Engineer: The target is UPF0235 protein GR183_08845 from Stappia sediminis: MVVTISSACPWQETGDGLRLFLRVTPKAAKDGIDGIKTLDDGRKVVLVRVRAIPDKGAANKAVCTVVAKALGVAKSSVALESGSTSRFKTLRIDGDAQQIAASLTALAGSC

The starting minibinder is: HISLSDFSPEEIKALRRLGYWFIWMLDAEDEEEMERDFEFMRDYYPNEDPEALQQIYEFIKNLSKEERKELFAEIEKLIQ

Predicted structure:
Amino acid sequence: MVVTISSACPWQETGDGLRLFLRVTPKAAKDGIDGIKTLDDGRKVVLVRVRAIPDKGAANKAVCTVVAKALGVAKSSVALESGSTSRFKTLRIDGDAQQIAASLTALAGSC
Amino acid sequence: HISLSDFSPEEIKALRRLGYWFIWMLDAEDEEEMERDFEFMRDYYPNEDPEALQQIYEFIKNLSKEERKELFAEIEKLIQ
Repeated sequence: MVVTISSACPWQETGDGLRLFLRVTPKAAKDGIDGIKTLDDGRKVVLVRVRAIPDKGAANKAVCTVVAKALGVAKSSVALESGSTSRFKTLRIDGDAQQIAASLTALAGSC
Repeated sequence: HISLSDFSPEEIKALRRLGYWFIWMLDAEDEEEMERDFEFMRDYYPNEDPEALQQIYEFIKNLSKEERKELFAEIEKLIQ
């Protein structure tokens, strides 16, 4: 089977919300979402910049806060699912998956 | 095979204190990003032993992708 389109969005819609794949840049001048990047292995990630440094959870907390604020969702609906020590992180965002995906497209761009 | 037993006592102390920084360096896109990460860390912690930091950085620079994954896991254990 030939796969001509292997570009998946840097998120996956789930039954209860959405799983979001990020690459985080620490100690940035300002917090923000910078767009979508395709990694060397073909995976896509949303680029997130945080002012926090990589330390005992500061970057993790900052990432959840930045994403929640950018999406306009409650902080409690955004949780770190994996990557607690890594600059590559996966967040789980509870809510209406289609609405969240539309917001992410508006913020980070089309896949 | 990567083992923390090959690091000096000063280097182990730096890995314990700054392990999250070194973990993020292991996931750098290229040498330029890794060098930037290192310079930020070094400048942010002027009281750390600069020779220990430099030796760890030189060690990391020369690792294969598989060895980077191994060291990542070892540092995670160290800082948990």

Analyst: Every structure and every effect on binding here comes from computation, not experiment.

Engineer: The first mutant has serine in place of Asp37, which salt-bridges target Arg87, and tyrosine in place of Phe72, which rests on target Ser86. What does that do to the strength of the complex?

Analyst: It weakens it in the prediction, so the starting design stays the reference. No reliable pose emerges. Losing the salt bridge may matter, but neither swap is isolated.

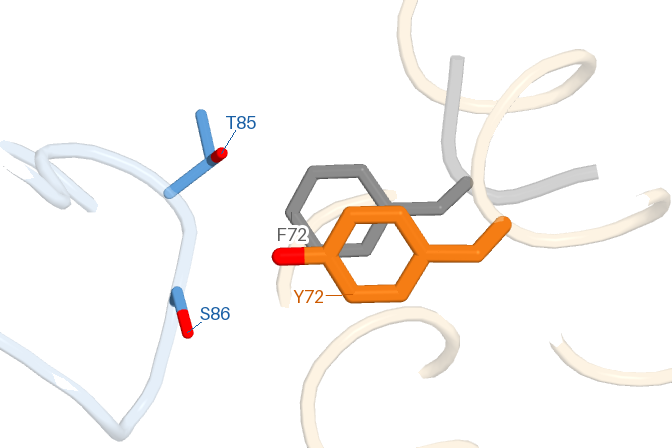
Tyrosine (orange) in place of Phe72 (gray), with target Thr85 and Ser86 (blue). Throughout, dashed lines are the polar contacts of just the one model drawn; a bond that most other predictions lack is treated as absent in the text.

Engineer: Binder Ile23 touches target Thr85, and binder Glu29 pairs with target Lys37. Does binding survive tyrosine in place of Ile23 and arginine in place of Glu29 intact?

Analyst: No, it is predicted to weaken sharply, and the pose is uncertain. Arginine may repel the lysine, or tyrosine may crowd the threonine.

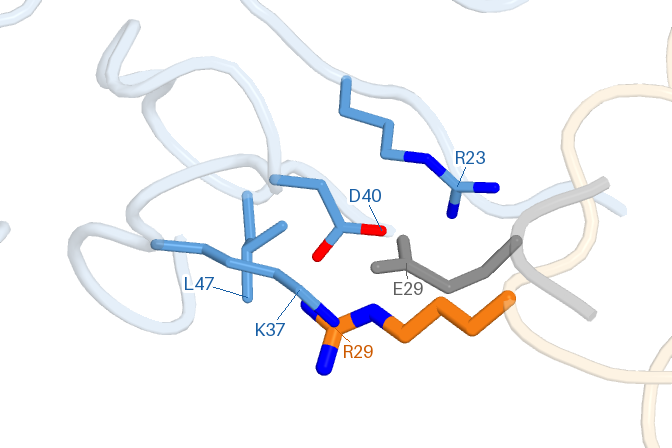
Arginine in place of Glu29, overlaid on the earlier pose, with target Arg23, Lys37, Asp40 and Leu47.

Engineer: How would binding shift with aspartate in place of Trp21, which lies against target Ile53 and Pro54?

Analyst: It would likely weaken, by the prediction. The new contacts are unclear, but a small, charged side chain probably suits that nonpolar patch poorly.

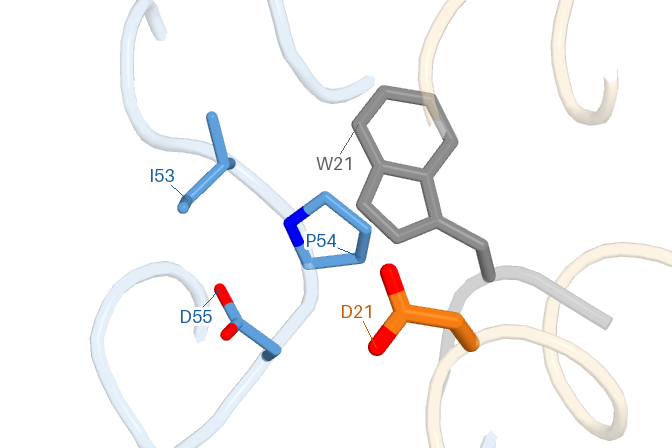
Aspartate in place of Trp21, with target Ile53, Pro54 and Asp55.

Engineer: Binder Asp27 touches target Arg87 and Phe88, and its backbone hydrogen-bonds to target Arg23. Is glutamate in place of Asp27 an improvement or a regression?

Analyst: A large predicted improvement, and the new reference. Glutamate keeps those contacts, packs against target Ser86, and adds hydrogen bonds to that serine and the backbone of target Arg87. The extra methylene seems to provide the reach.

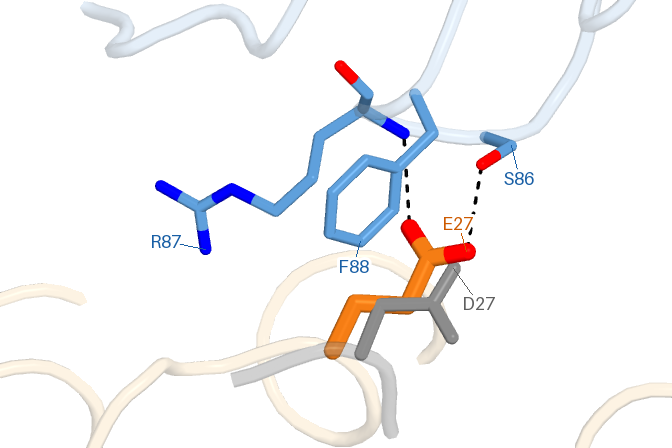
Glutamate in place of Asp27, with target Ser86, Arg87 and Phe88.

Engineer: Binder Tyr20 meets target Asp55, Lys56 and Thr85, while binder Glu29 pairs with target Lys37. What do asparagine in place of Tyr20 and histidine in place of Glu29 do to the complex?

Analyst: They are predicted to weaken it. Asparagine touches target Pro54 and hydrogen-bonds to the backbone of target Thr85, but histidine only grazes target Arg23. The lost salt bridge is a plausible cost, though either swap could be responsible.

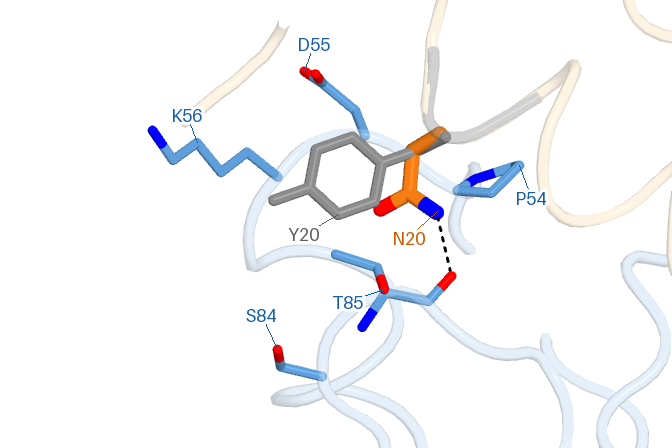
Asparagine in place of Tyr20, with target Pro54, Asp55, Lys56 and Thr85.

Engineer: Binder Ala28, in a loop, just brushes target Arg23 and Arg87. Does binding hold up with glutamine in place of Ala28?

Analyst: No, computed binding weakens. Glutamine only skims target Arg87. Binder Glu27 and Glu33 lose their bonds to target Arg23, and binder Glu29 loses its salt bridge and approaches the like-charged target Asp40. The added bulk may displace the loop.

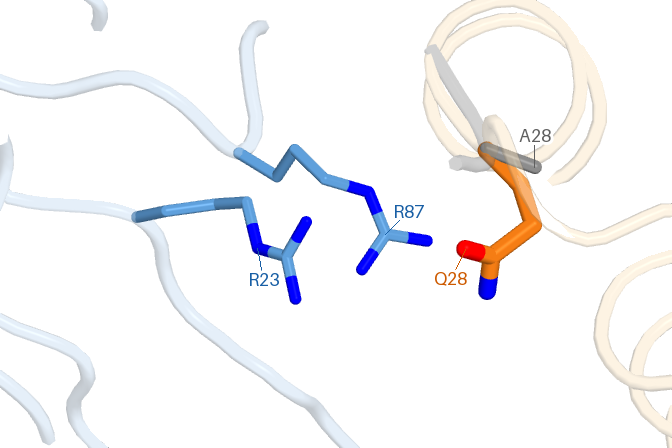
Glutamine in place of Ala28, with target Arg23 and Arg87.

Engineer: Binder Trp24 nestles among target Val24, Pro26, Pro54, Ala59, Ser86 and Arg87, and binder Glu27 bonds to the last two. How would binding shift with asparagine in place of Trp24 and tyrosine in place of Glu27?

Analyst: It is expected to weaken greatly, with no dependable pose. Removing both a central ring and a hydrogen-bonding carboxylate probably strips the core of the interface.

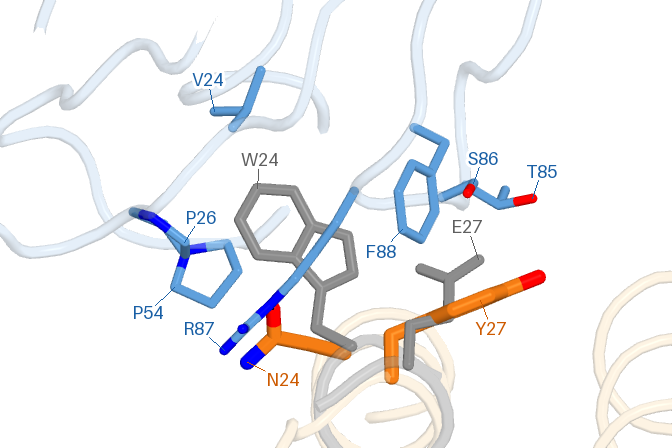
Asparagine in place of Trp24 and tyrosine in place of Glu27, with target Pro26, Pro54, Ser86 and Arg87.

Engineer: Take proline in place of Glu29, the partner of target Lys37, and lysine in place of Glu76, which hydrogen-bonds to target Thr85. Improvement or regression?

Analyst: A large predicted regression. The binder's placement is uncertain. Proline cannot form the salt bridge and may strain the loop, while lysine may forfeit the hydrogen bond.

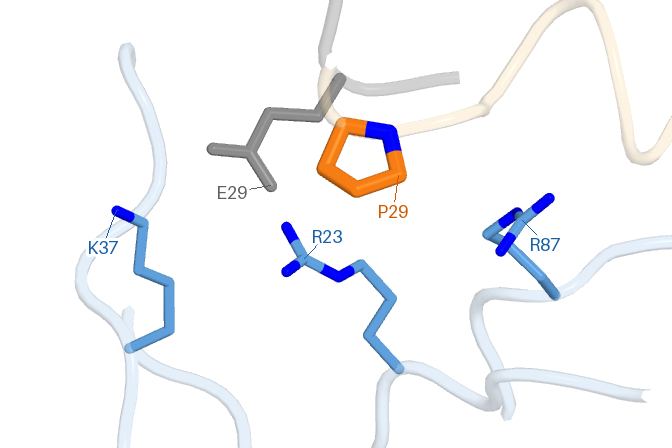
Proline in place of Glu29, with target Arg23, Lys37 and Arg87.

Engineer: Next is tyrosine in place of Trp24, the ring against target Pro26 and Pro54, with aspartate in place of Arg36, which has no steady target contact. What happens to the strength of the complex?

Analyst: It rises in the prediction, and this mutant becomes the reference. Tyrosine retains target Pro26, Pro54, Ser86 and Arg87. Aspartate hardly reaches target Lys27, but that lysine now touches binder Trp21 and salt-bridges binder Asp37. A more negative second helix may attract it, though neither swap can be credited alone.

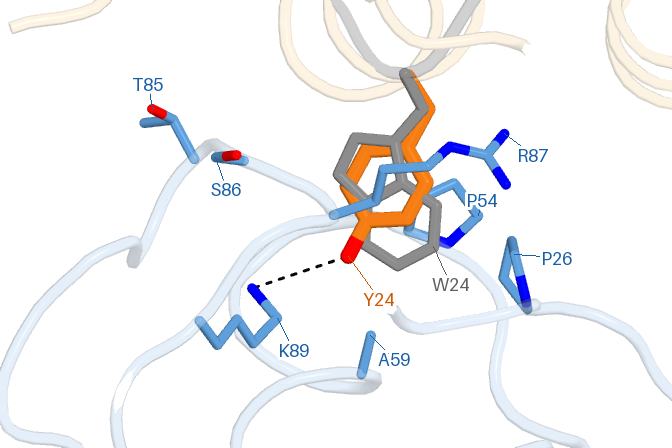
Tyrosine in place of Trp24, with target Pro26, Pro54, Ser86 and Arg87.

Engineer: Binder Phe40 leans on target Lys27. Does binding survive glycine in place of Phe40?

Analyst: Yes, predicted binding is about level, and the reference stands. Glycine scarcely meets the lysine and binder Asp37 loses its bridge there, but binder Tyr44 now packs against it, perhaps compensating.

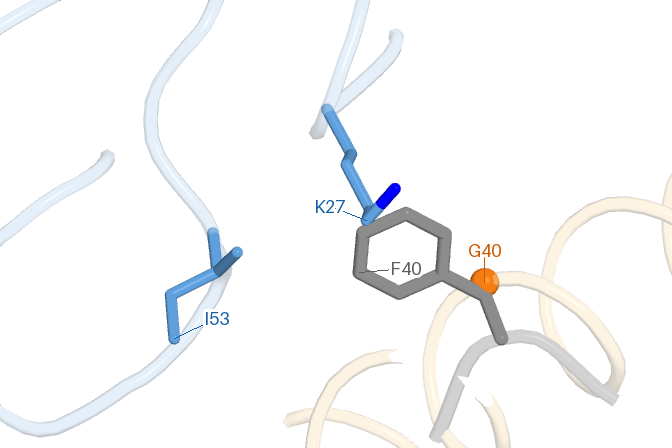
Glycine in place of Phe40, with target Lys27 and Ile53.

Engineer: How would binding shift with glutamate in place of Asp43, which makes no lasting contact with the target?

Analyst: It is predicted to weaken. Glutamate makes none either, yet target Lys27 loses its contacts with binder Trp21 and Asp37. Nothing at the swapped position explains why.

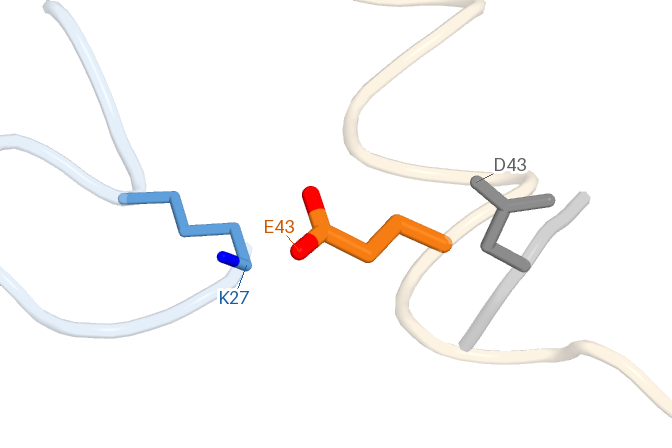
Glutamate in place of Asp43, with target Lys27.

Engineer: Binder Glu33 salt-bridges target Arg23 and Arg87. Is asparagine in place of Glu33 an improvement or a regression?

Analyst: A steep regression in computed binding. Asparagine has no steady partner, and target Arg23 trades its bond to binder Glu27 for a bridge to binder Glu29. A shorter, neutral side chain apparently cannot hold both arginines.

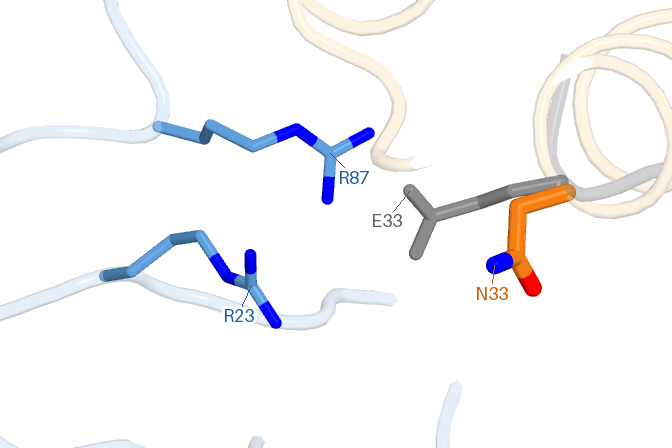
Asparagine in place of Glu33, with target Arg23 and Arg87.

Engineer: Binder Asp37 bridges target Lys27 and Arg87, and binder Phe72 touches target Ser86. What does tyrosine in place of each do to the complex?

Analyst: It weakens it greatly in the prediction. Binder Tyr37 touches target Pro26 and hydrogen-bonds to target Arg87, and binder Tyr72 bonds to target Thr85. That probably cannot repay two lost salt bridges and the lost backbone bonds from binder Tyr24 and Glu27.

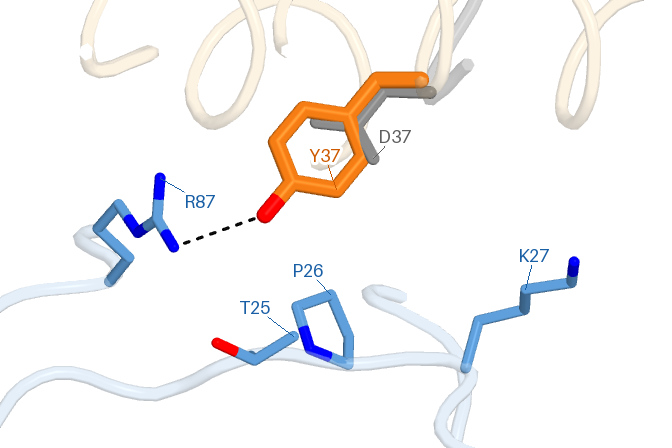
Tyrosine in place of Asp37, with target Pro26, Lys27 and Arg87.

Engineer: Does binding survive asparagine in place of Asp37 and glutamate in place of Phe40, where both old residues contact target Lys27?

Analyst: No, modelled binding drops steeply, leaving no trustworthy pose. An acid at binder position 40 seemingly cannot stand in for the one at 37, and may carry its own cost.

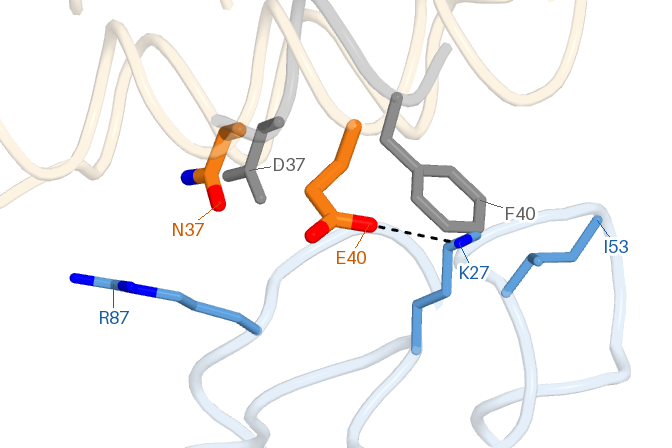
Asparagine in place of Asp37 and glutamate in place of Phe40, with target Lys27, Ile53 and Arg87.

Engineer: How would binding shift with only leucine in place of Asp37, the partner of target Lys27 and Arg87?

Analyst: It is expected to weaken. Leucine merely grazes target Pro26, both bridges vanish, and binder Tyr24 and Glu27 again lose backbone bonds. Every swap tried here removes the charge, which suggests the charge matters.

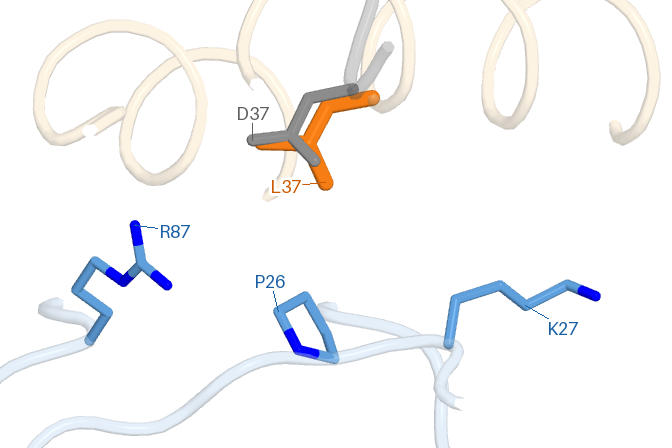
Leucine in place of Asp37, with target Pro26, Lys27 and Arg87.

Engineer: Is histidine in place of Ala28, which lightly touches target Arg23 and Arg87, an improvement or a regression?

Analyst: A large predicted regression, without a reliable pose. As with glutamine, there may be too little room beside the arginines.

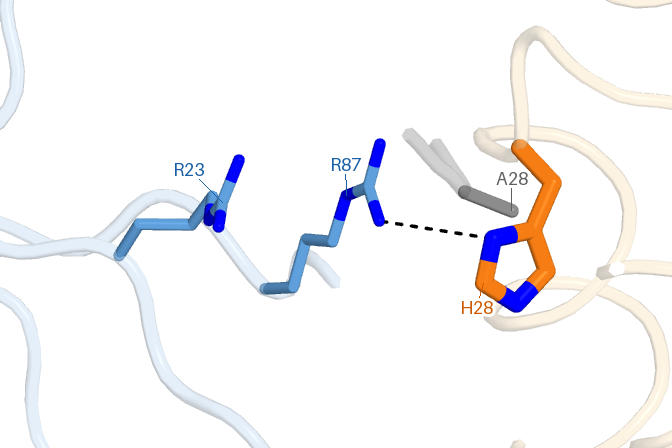
Histidine in place of Ala28, with target Arg23 and Arg87.

Engineer: In the reference, binder Tyr20 touches only target Thr85. What does threonine in place of Tyr20 do to the strength of the complex?

Analyst: It strengthens it in the prediction, making this the reference. Threonine touches target Pro54 as well as Thr85, although binder Glu76 stops packing against the latter. A compact side chain may fit better here. Asparagine also reached that proline, but its effect was entangled with a second swap.

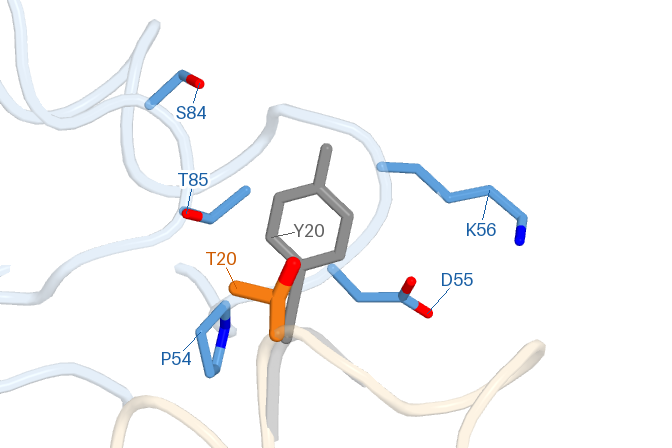
Threonine in place of Tyr20, with target Pro54, Asp55, Lys56 and Thr85.

Engineer: Which design is best overall?

Analyst: The one carrying Thr20, Tyr24, Glu27 and Asp36, predicted to bind far better than the start and with a confidently modelled interface: HISLSDFSPEEIKALRRLGTWFIYMLEAEDEEEMEDDFEFMRDYYPNEDPEALQQIYEFIKNLSKEERKELFAEIEKLIQ

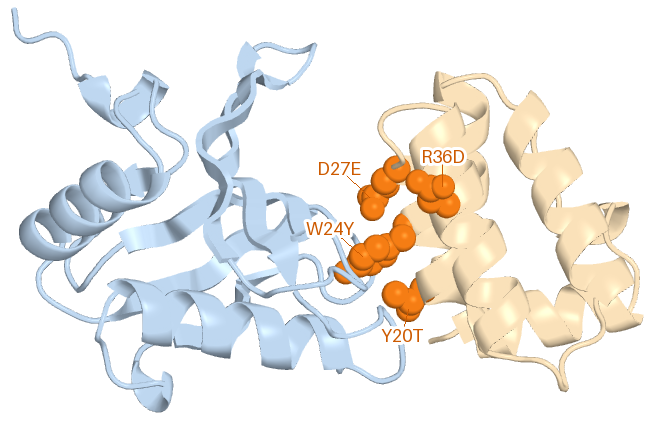
The final complex, with the target pale blue, the binder pale orange and the changed side chains as orange spheres.

Engineer: What does this target want from a binder?

Analyst: The predictions favor acids facing its basic residues: binder Glu33 for target Arg23 and Arg87, binder Asp37 for target Lys27 and Arg87, and probably binder Glu29 for target Lys37. Binder position 27 does better with glutamate, long enough to bond to the target's Ser86–Arg87 loop.

On the binder's first helix, they favor tryptophan at 21 over target Ile53 and Pro54, an aromatic ring at 24 against target Pro26 and Pro54, and compact threonine at 20 beside target Thr85. The binder's ring at 40 appears dispensable. They disfavor enlarging binder Ala28, neutralizing positions 33 or 37, putting aspartate at 21 and, for unclear reasons, lengthening binder Asp43.